# Mutating a nanobody against a Pontibacter CYTH domain-containing protein

The target is a CYTH domain-containing protein from Pontibacter, possibly a single domain of it: MSRFLERESRVKQTKLYILENTSASLLNNKKWHRILGKLLNEGQSFKIKLLLSDRILTCDFIREIEVTSALFDETGNFIEYLESEFITLNRTEEMIGFLNELNINYLESSSQIIIMGYLK

The starting nanobody, numbered sequentially rather than by an antibody scheme: QVQLQESGGGLVQAGGSLRLSCAASGYTGGTDFLGWYRQAPGKEREFVAAIFQNKSTVYADSVKGRFTISRDNAKNTVYLQMNSLKPEDTAVYYCAAFDFADGEFKYWGQGTQVTVSS

Folding the sequences together gives this model.
Amino acid sequence: MSRFLERESRVKQTKLYILENTSASLLNNKKWHRILGKLLNEGQSFKIKLLLSDRILTCDFIREIEVTSALFDETGNFIEYLESEFITLNRTEEMIGFLNELNINYLESSSQIIIMGYLK
Amino acid sequence: QVQLQESGGGLVQAGGSLRLSCAASGYTGGTDFLGWYRQAPGKEREFVAAIFQNKSTVYADSVKGRFTISRDNAKNTVYLQMNSLKPEDTAVYYCAAFDFADGEFKYWGQGTQVTVSS
């Protein structure tokens, strides 16, 4: 299966999962794009949990082609914003200020924050 | 250990109102995000409403405009004001607390029954 067809299949599977298994969508693609763009611009690593995966992936480097709905990770894997269950990142005052300006909700500890895309 | 205790359930006629409360005790973290779920007989548990520590709220579409979630951070208590109740709202209502480490609602109360008669 080509990479293009695999990506389309994953998006379709994710949309079905969202309809059947999530209670609310907390972020749209526009807000995800702003958050991930900020992380990329600052070179800040983060961890991402995808809806269809049991694994949490570490993203130390993002190579982003200007697409308003997806990112590339450091190994060249294409991750659609709609696949993002949540991200975890180190807490910085710059990120907290940014999230507050955009009225984006997050959870925090003394050293980390979680930004959620969905409630399951 | 975290403990959640719901109260305020009961029998009410359609169109009526109830106010549920959930007290959290023994909580050493993860009170930032609290919510209500419900489960009707023979159905899966479904999301109703949730509230962040900063009091921002999320609602299921089926309850928007009728239910209001609120919290008292000093008491570690969350409330669910349910107005314009319908027979379809009949369920056991559960309070839930989010776990930062797991990224999901992990801690649950025992539930309180709400019955809406026609």
């Amino acid at each position: 299966m080509s990479r293009f067809l695999e990506r389309e299949s994953r998006v379709k599977q994710t949309k079905l999962y969202i309809l059947e298994n999530t209670s609310a969508s907390l972020l749209n693609n526009k807000k995800w794009h702003r958050i991930l763009g900020k992380l990329l611009n600052e070179g800040q690593s983060f961890k991402i949990k995808l809806l269809l995966s049991d694994r949490i992936l570490t993203c130390d480097f993002i190579r982003e082609i200007e697409v308003t709905s997806a990112l590339f990770d450091e190994t060249g894997n294409f991750i659609e914003y709609l696949e993002s269950e949540f991200i975890t990142l180190n807490r910085t005052e710059e990120m907290i200020g940014f999230l507050n300006e955009l009225n984006i909700n997050y959870l925090e500890s003394s050293s980390q924050i979680i930004i959620m895309g969905y409630l399951k | 250990q975290v403990q959640l205790q719901e109260s305020g359930g009961g029998l009410v006629q359609a169109g009526g109102s109830l106010r549920l409360s959930c007290a959290a005790s023994g909580y050493t973290g993860g009170t930032d995000f609290l919510g209500w779920y419900r489960q009707a007989p023979g159905k899966e548990r479904e999301f109703v409403a949730a509230i962040f520590q900063n009091k921002s709220t999320v609602y299921a579409d089926s309850v928007k405009g009728r239910f209001t979630i609120s919290r008292d951070n000093a008491k570690n208590t969350v409330y669910l004001q349910m107005n314009s109740l319908k027979p379809e709202d009949t369920a056991v209502y559960y309070c839930a607390a989010f776990d930062f480490a797991d990224g999901e609602f992990k801690y649950w109360g025992q539930g309180t029954q709400v019955t809406v008669s026609s």

All structures and binding changes described here are computed predictions, not measurements.

## V58→E and F100→D

What happens when binder positions in CDR2 and CDR3 become acidic?

Result: Computed binding drops sharply. In the parent, meaning the best design so far, V58 touches target L26, while F100 lies against target L107, E108, S109 and Q112 through I114. The mutant cannot be placed reliably, so its contacts are unknown. Charges probably suit these greasy neighbours poorly, and target E108 may repel the aspartate.

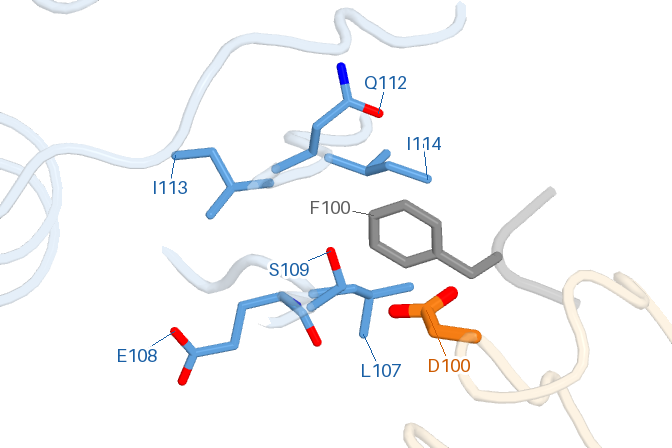
F100→D laid onto the parent's pose, with the old side chain gray, the new one orange, and target L107–S109 and Q112–I114 blue. The close-ups each come from a single predicted structure, whose polar contacts are dashed; the discussion ignores those that don't recur across predictions.

## F33→L and F52→G

How does the binder fare with leucine in CDR1 and glycine in CDR2?

Result: It is predicted to bind far more weakly. Both phenylalanines touch target L107 and M116 in the parent, with F33 also reaching L119 and F52 reaching N105. No dependable pose emerges for the mutant, but removing both rings plausibly uncovers much of this hydrophobic patch.

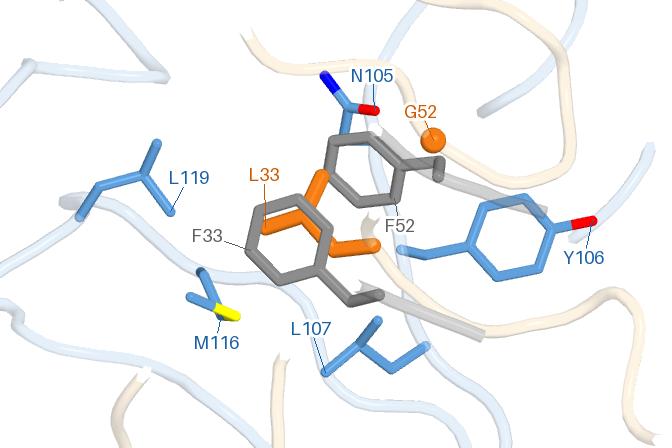
F33→L and F52→G beside target N105–L107, M116 and L119.

## D32→N and F52→I

What do a neutral amide in CDR1 and a branched side chain in CDR2 do?

Result: Computed binding falls steeply. The parent's D32 only grazes target L107 and E108, whereas F52 sits firmly in the interface. Isoleucine is hydrophobic but may not replace a broad, flat ring. With the mutant's placement uncertain, neither mutation can be singled out.

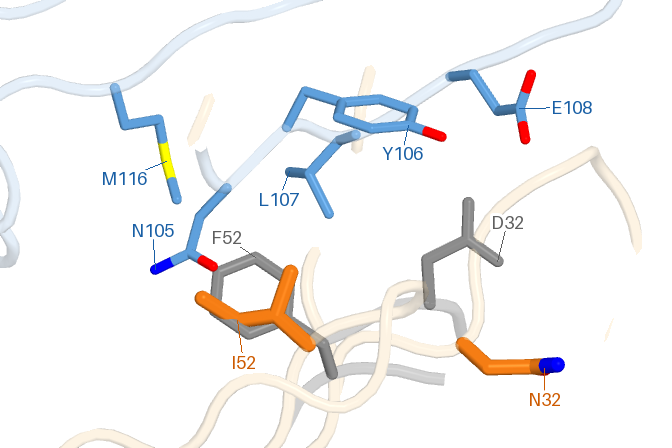
F52→I and D32→N near target N105–E108 and M116.

## F33→V and D102→W

What if one side chain shrinks in CDR1 while another grows in CDR3?

Result: The mutant is predicted to bind more weakly. Valine has less reach than F33, which spans target L107, M116 and L119, and the parent's D102 has no lasting contact. The new pose is too uncertain to show whether tryptophan finds a partner.

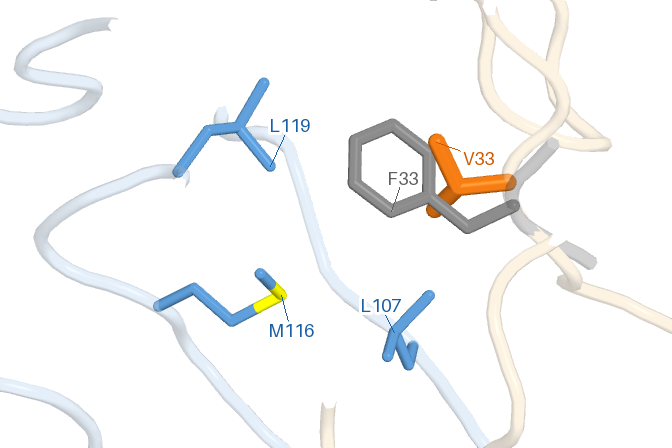
F33→V with target L107, M116 and L119.

## F52→L and F98→Y

How does leucine in CDR2 combine with tyrosine in CDR3?

Result: Computed binding goes down a long way. Binder F52 and F98 share target L107 and M116 in the parent. Leucine offers less surface, and tyrosine adds a hydroxyl that can be costly to bury. Either could matter, though there is no trustworthy mutant structure to check.

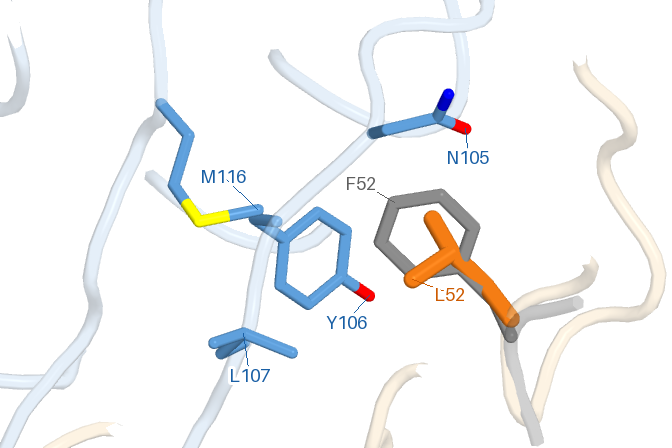
F52→L next to target N105–L107 and M116.

## F52→L and S56→F

What follows when the phenylalanine in CDR2 moves from position 52 to 56?

Result: Predicted binding is much weaker. The mutations remove the ring lying against target N105, L107 and M116, along with the serine that hydrogen-bonds to N105. The mutant has no settled pose, and the new ring evidently does not compensate.

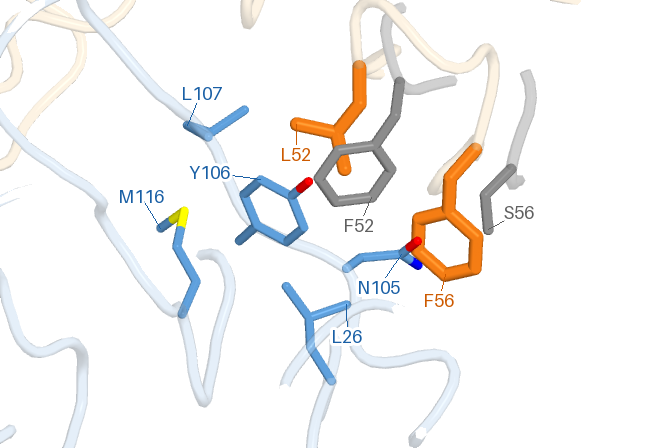
F52→L and S56→F among target L26, N105–L107 and M116.

## S56→Y and F98→L

What about adding a ring to CDR2 and taking one from CDR3?

Result: Computed binding goes down. Tyrosine may be too long to reproduce the hydrogen bond from S56 to target N105, and leucine may cover target L107 and M116 less fully than F98. Both ideas rest on the parent's contacts, since the mutant's are unresolved.

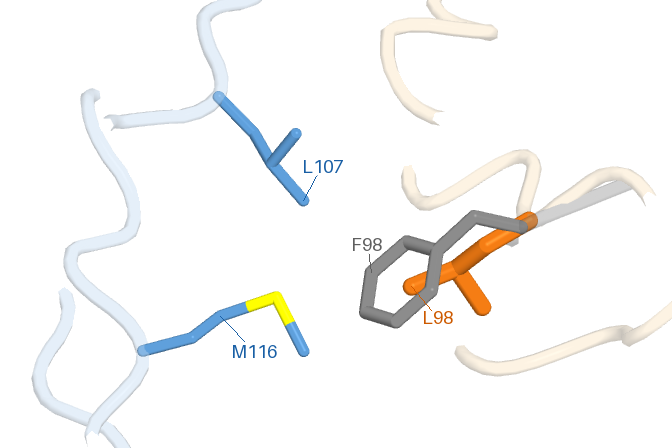
F98→L beside target L107 and M116.

## V58→I and F100→R

How does the binder respond to isoleucine in CDR2 and arginine in CDR3?

Result: It is predicted to bind much more weakly, and its position becomes unclear. Isoleucine adds just one carbon beside target L26. Arginine is the more drastic swap: although target E108 is close by, a charge probably fits poorly where F100 meets target L107 and I114.

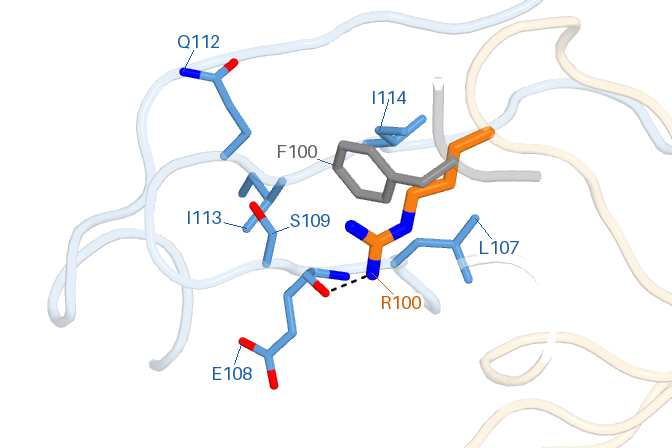
F100→R with target L107–S109 and Q112–I114.

## S56→R and F100→Y

What comes of a positive charge in CDR2 and an extra hydroxyl in CDR3?

Result: There is a large fall in computed binding. Arginine replaces the small hydrogen-bonding partner of target N105, while tyrosine adds a polar tip to the ring near target L107 and I114. Without a credible pose, the contacts cannot say which matters more.

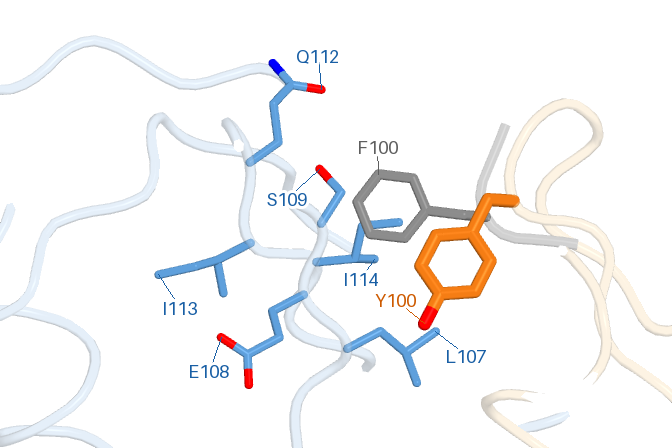
F100→Y alongside target L107–S109 and Q112–I114.

## F52→L and S56→G

What happens when two CDR2 residues get smaller together?

Result: Computed binding is far lower, and the starting design remains the parent. Glycine has no hydroxyl to offer target N105, and leucine has no ring to lay over L107 and M116. The new contacts are undetermined, but every mutant carrying F52→L has fallen heavily, which casts suspicion on that mutation.

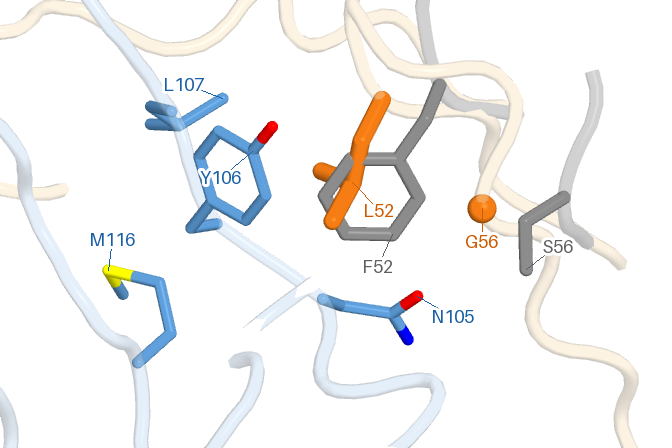
F52→L and S56→G near target N105–L107 and M116.

## D32→Q and S56→G

How does the same CDR2 glycine fare alongside glutamine in CDR1?

Result: This mutant is predicted to bind more tightly and becomes the parent, carrying both mutations forward. Where D32 only brushed the target, Q32 rests against L107 and hydrogen-bonds to the backbone of E108. Its extra length and lack of charge plausibly suit a site beside a glutamate.

Binder G56 loses the hydrogen bond to target N105 and keeps only a faint contact. That bond appears dispensable here, although the gain belongs to the pair.

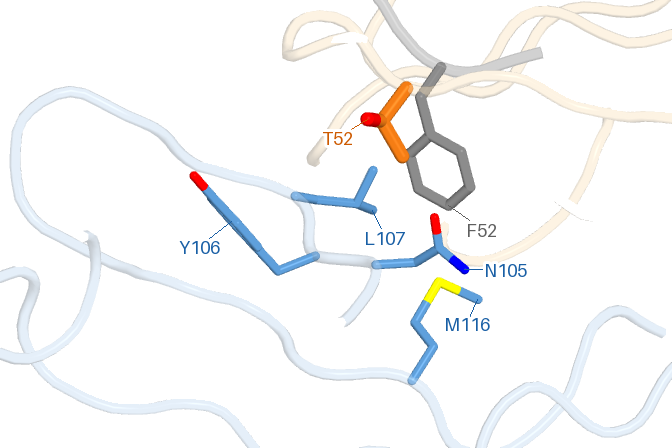
F52→T with target N105–L107 and M116, for the separate F52→T and F98→M mutant.

## F52→T and F98→M

One mutant precedes that change of parent: what do threonine in CDR2 and methionine in CDR3 do to the starting design?

Result: Computed binding goes down, so neither mutation is kept. Both original rings lie against target L107 and M116. Small, polar threonine and flexible methionine probably match that surface less well, though the mutant's pose is uncertain.

## The parent with D32→Q and S56→G

The next mutant is built on the design carrying binder Q32 and G56.

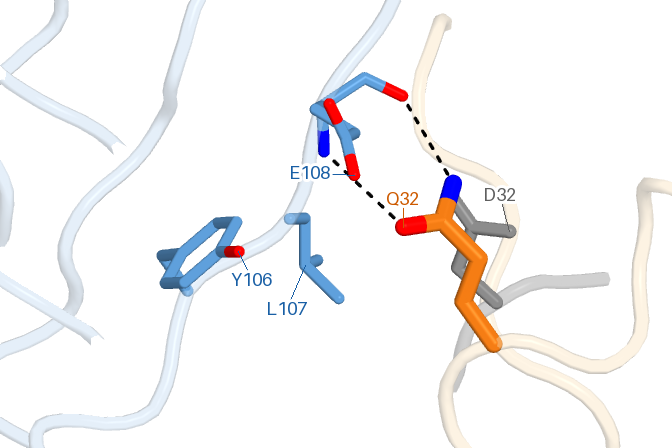
D32→Q beside target Y106, L107 and E108.

## F52→P and F98→V

What is the effect of proline in CDR2 and valine in CDR3?

Result: Computed binding plunges. In this parent, F52 contacts target N105 and L107, and F98 contacts L107 and M116. Both replacements are smaller, and proline may also distort the loop. No reliable structure is available to test either explanation.

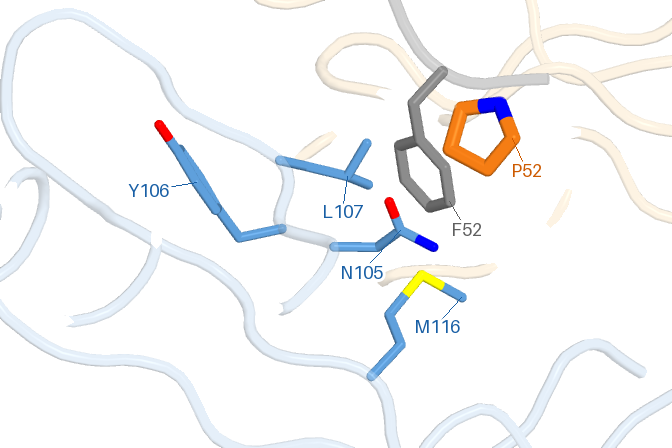
F52→P near target N105–L107 and M116.

## F100→L and D102→T

How do leucine and threonine fare together in CDR3?

Result: Computed binding goes up, and both mutations join the parent. F100 touched target L107, E108, S109, Q112 and I114, yet L100 touches only L107. Neither D102 nor T102 holds a steady contact, so the contacts do not explain the gain. A better-fitting loop or the loss of a negative charge might contribute.

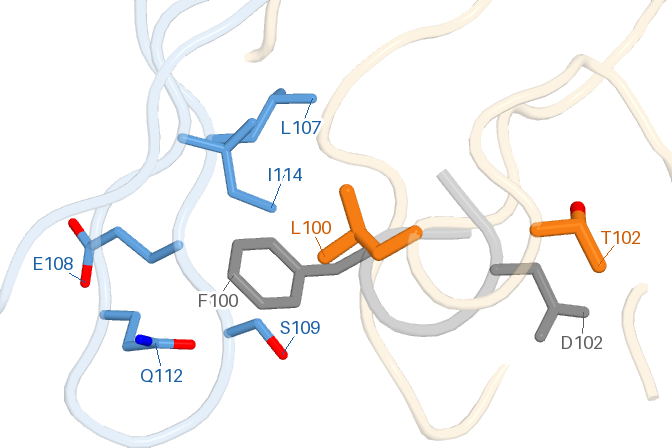
F100→L and D102→T with target L107–S109, Q112 and I114.

## F33→L, Q53→K, G103→V and F105→W

What happens when all three CDRs change at once?

Result: Tighter binding is predicted, and the mutant becomes the parent. Binder V103 reaches target F86 and I114, where glycine had no stable contact. Position 33 shifts from target M116 and L119 to L107, and W105 only skims L119 and K120, whereas F105 leaned on L119. Position 53 has no consistent partner before or after.

Elsewhere, binder Y37 regains its starting hydrogen bond to the backbone of target K120, while binder N54 loses one to target N105. Valine's new hydrophobic contact is an appealing explanation, but no mutant isolates it.

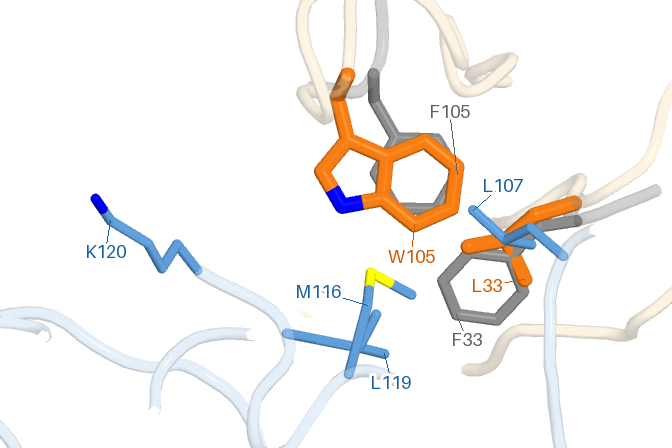
F33→L and F105→W among target L107, M116, L119 and K120.

## F52→G and L100→F

What if CDR2 takes glycine while phenylalanine returns to CDR3?

Result: Computed binding goes down, and the parent stays. F52 covered target N105, Y106, L107 and M116, whereas G52 offers only a hydrogen bond from its backbone to N105. F100 adds target E108, S109 and I114 to leucine's contact with L107.

Binder V103 also gains target M116 and W105 settles against L119, while L33 loses L107. The added contacts apparently cannot make up for the missing ring at 52, though L100→F may share the blame.

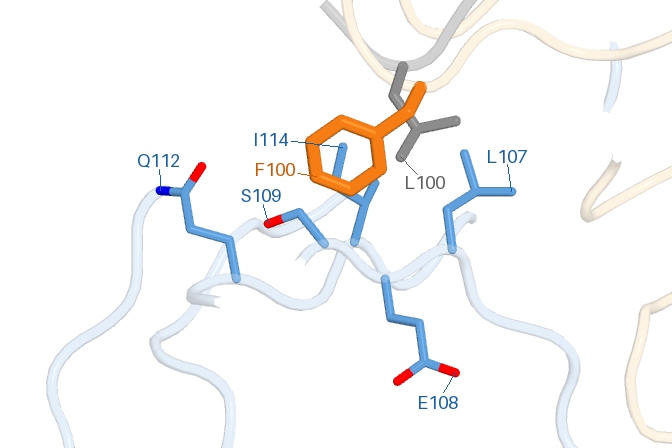
L100→F beside target L107–S109, Q112 and I114.

## What this target wants from a binder

The best design carries D32→Q, F33→L, Q53→K, S56→G, F100→L, D102→T, G103→V and F105→W, and is predicted to bind far more tightly than the start, with a confidently modelled interface.

Its sequence: QVQLQESGGGLVQAGGSLRLSCAASGYTGGTQLLGWYRQAPGKEREFVAAIFKNKGTVYADSVKGRFTISRDNAKNTVYLQMNSLKPEDTAVYYCAAFDLATVEWKYWGQGTQVTVSS

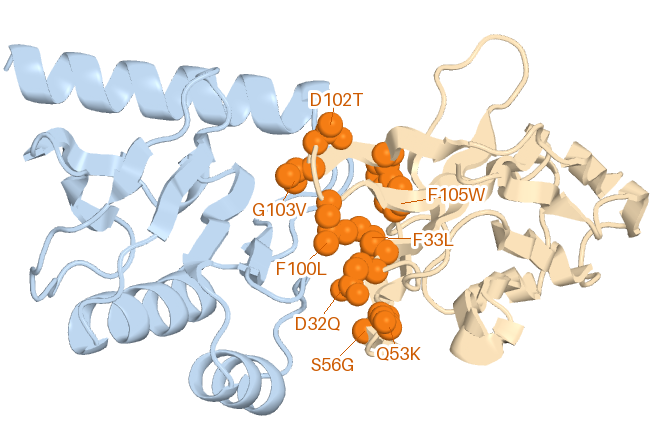
The final complex, with the target pale blue, the binder pale orange and side chains that differ from the start as orange spheres.

The predictions favor hydrophobic cover over target L107 and M116, centred on binder F52 and F98. Every mutant replacing either ring loses computed binding, although each also carries another mutation. Leucines at binder 33 and 100 can join them around target L107, and valine at 103 extends the nonpolar contact to target F86 and I114.

Around that core, the favored design keeps framework F47 against target S23 and L119, and V58 against target L26 and L119. Neutral polar side chains supply the hydrogen bonds, from binder Q32 and Y37 to the target backbone at E108 and K120 respectively.

The predictions argue against shrinking binder F52 or F98, placing charged or polar groups at 100, and adding bulk at 56, with the caution that all of these were tested in combination.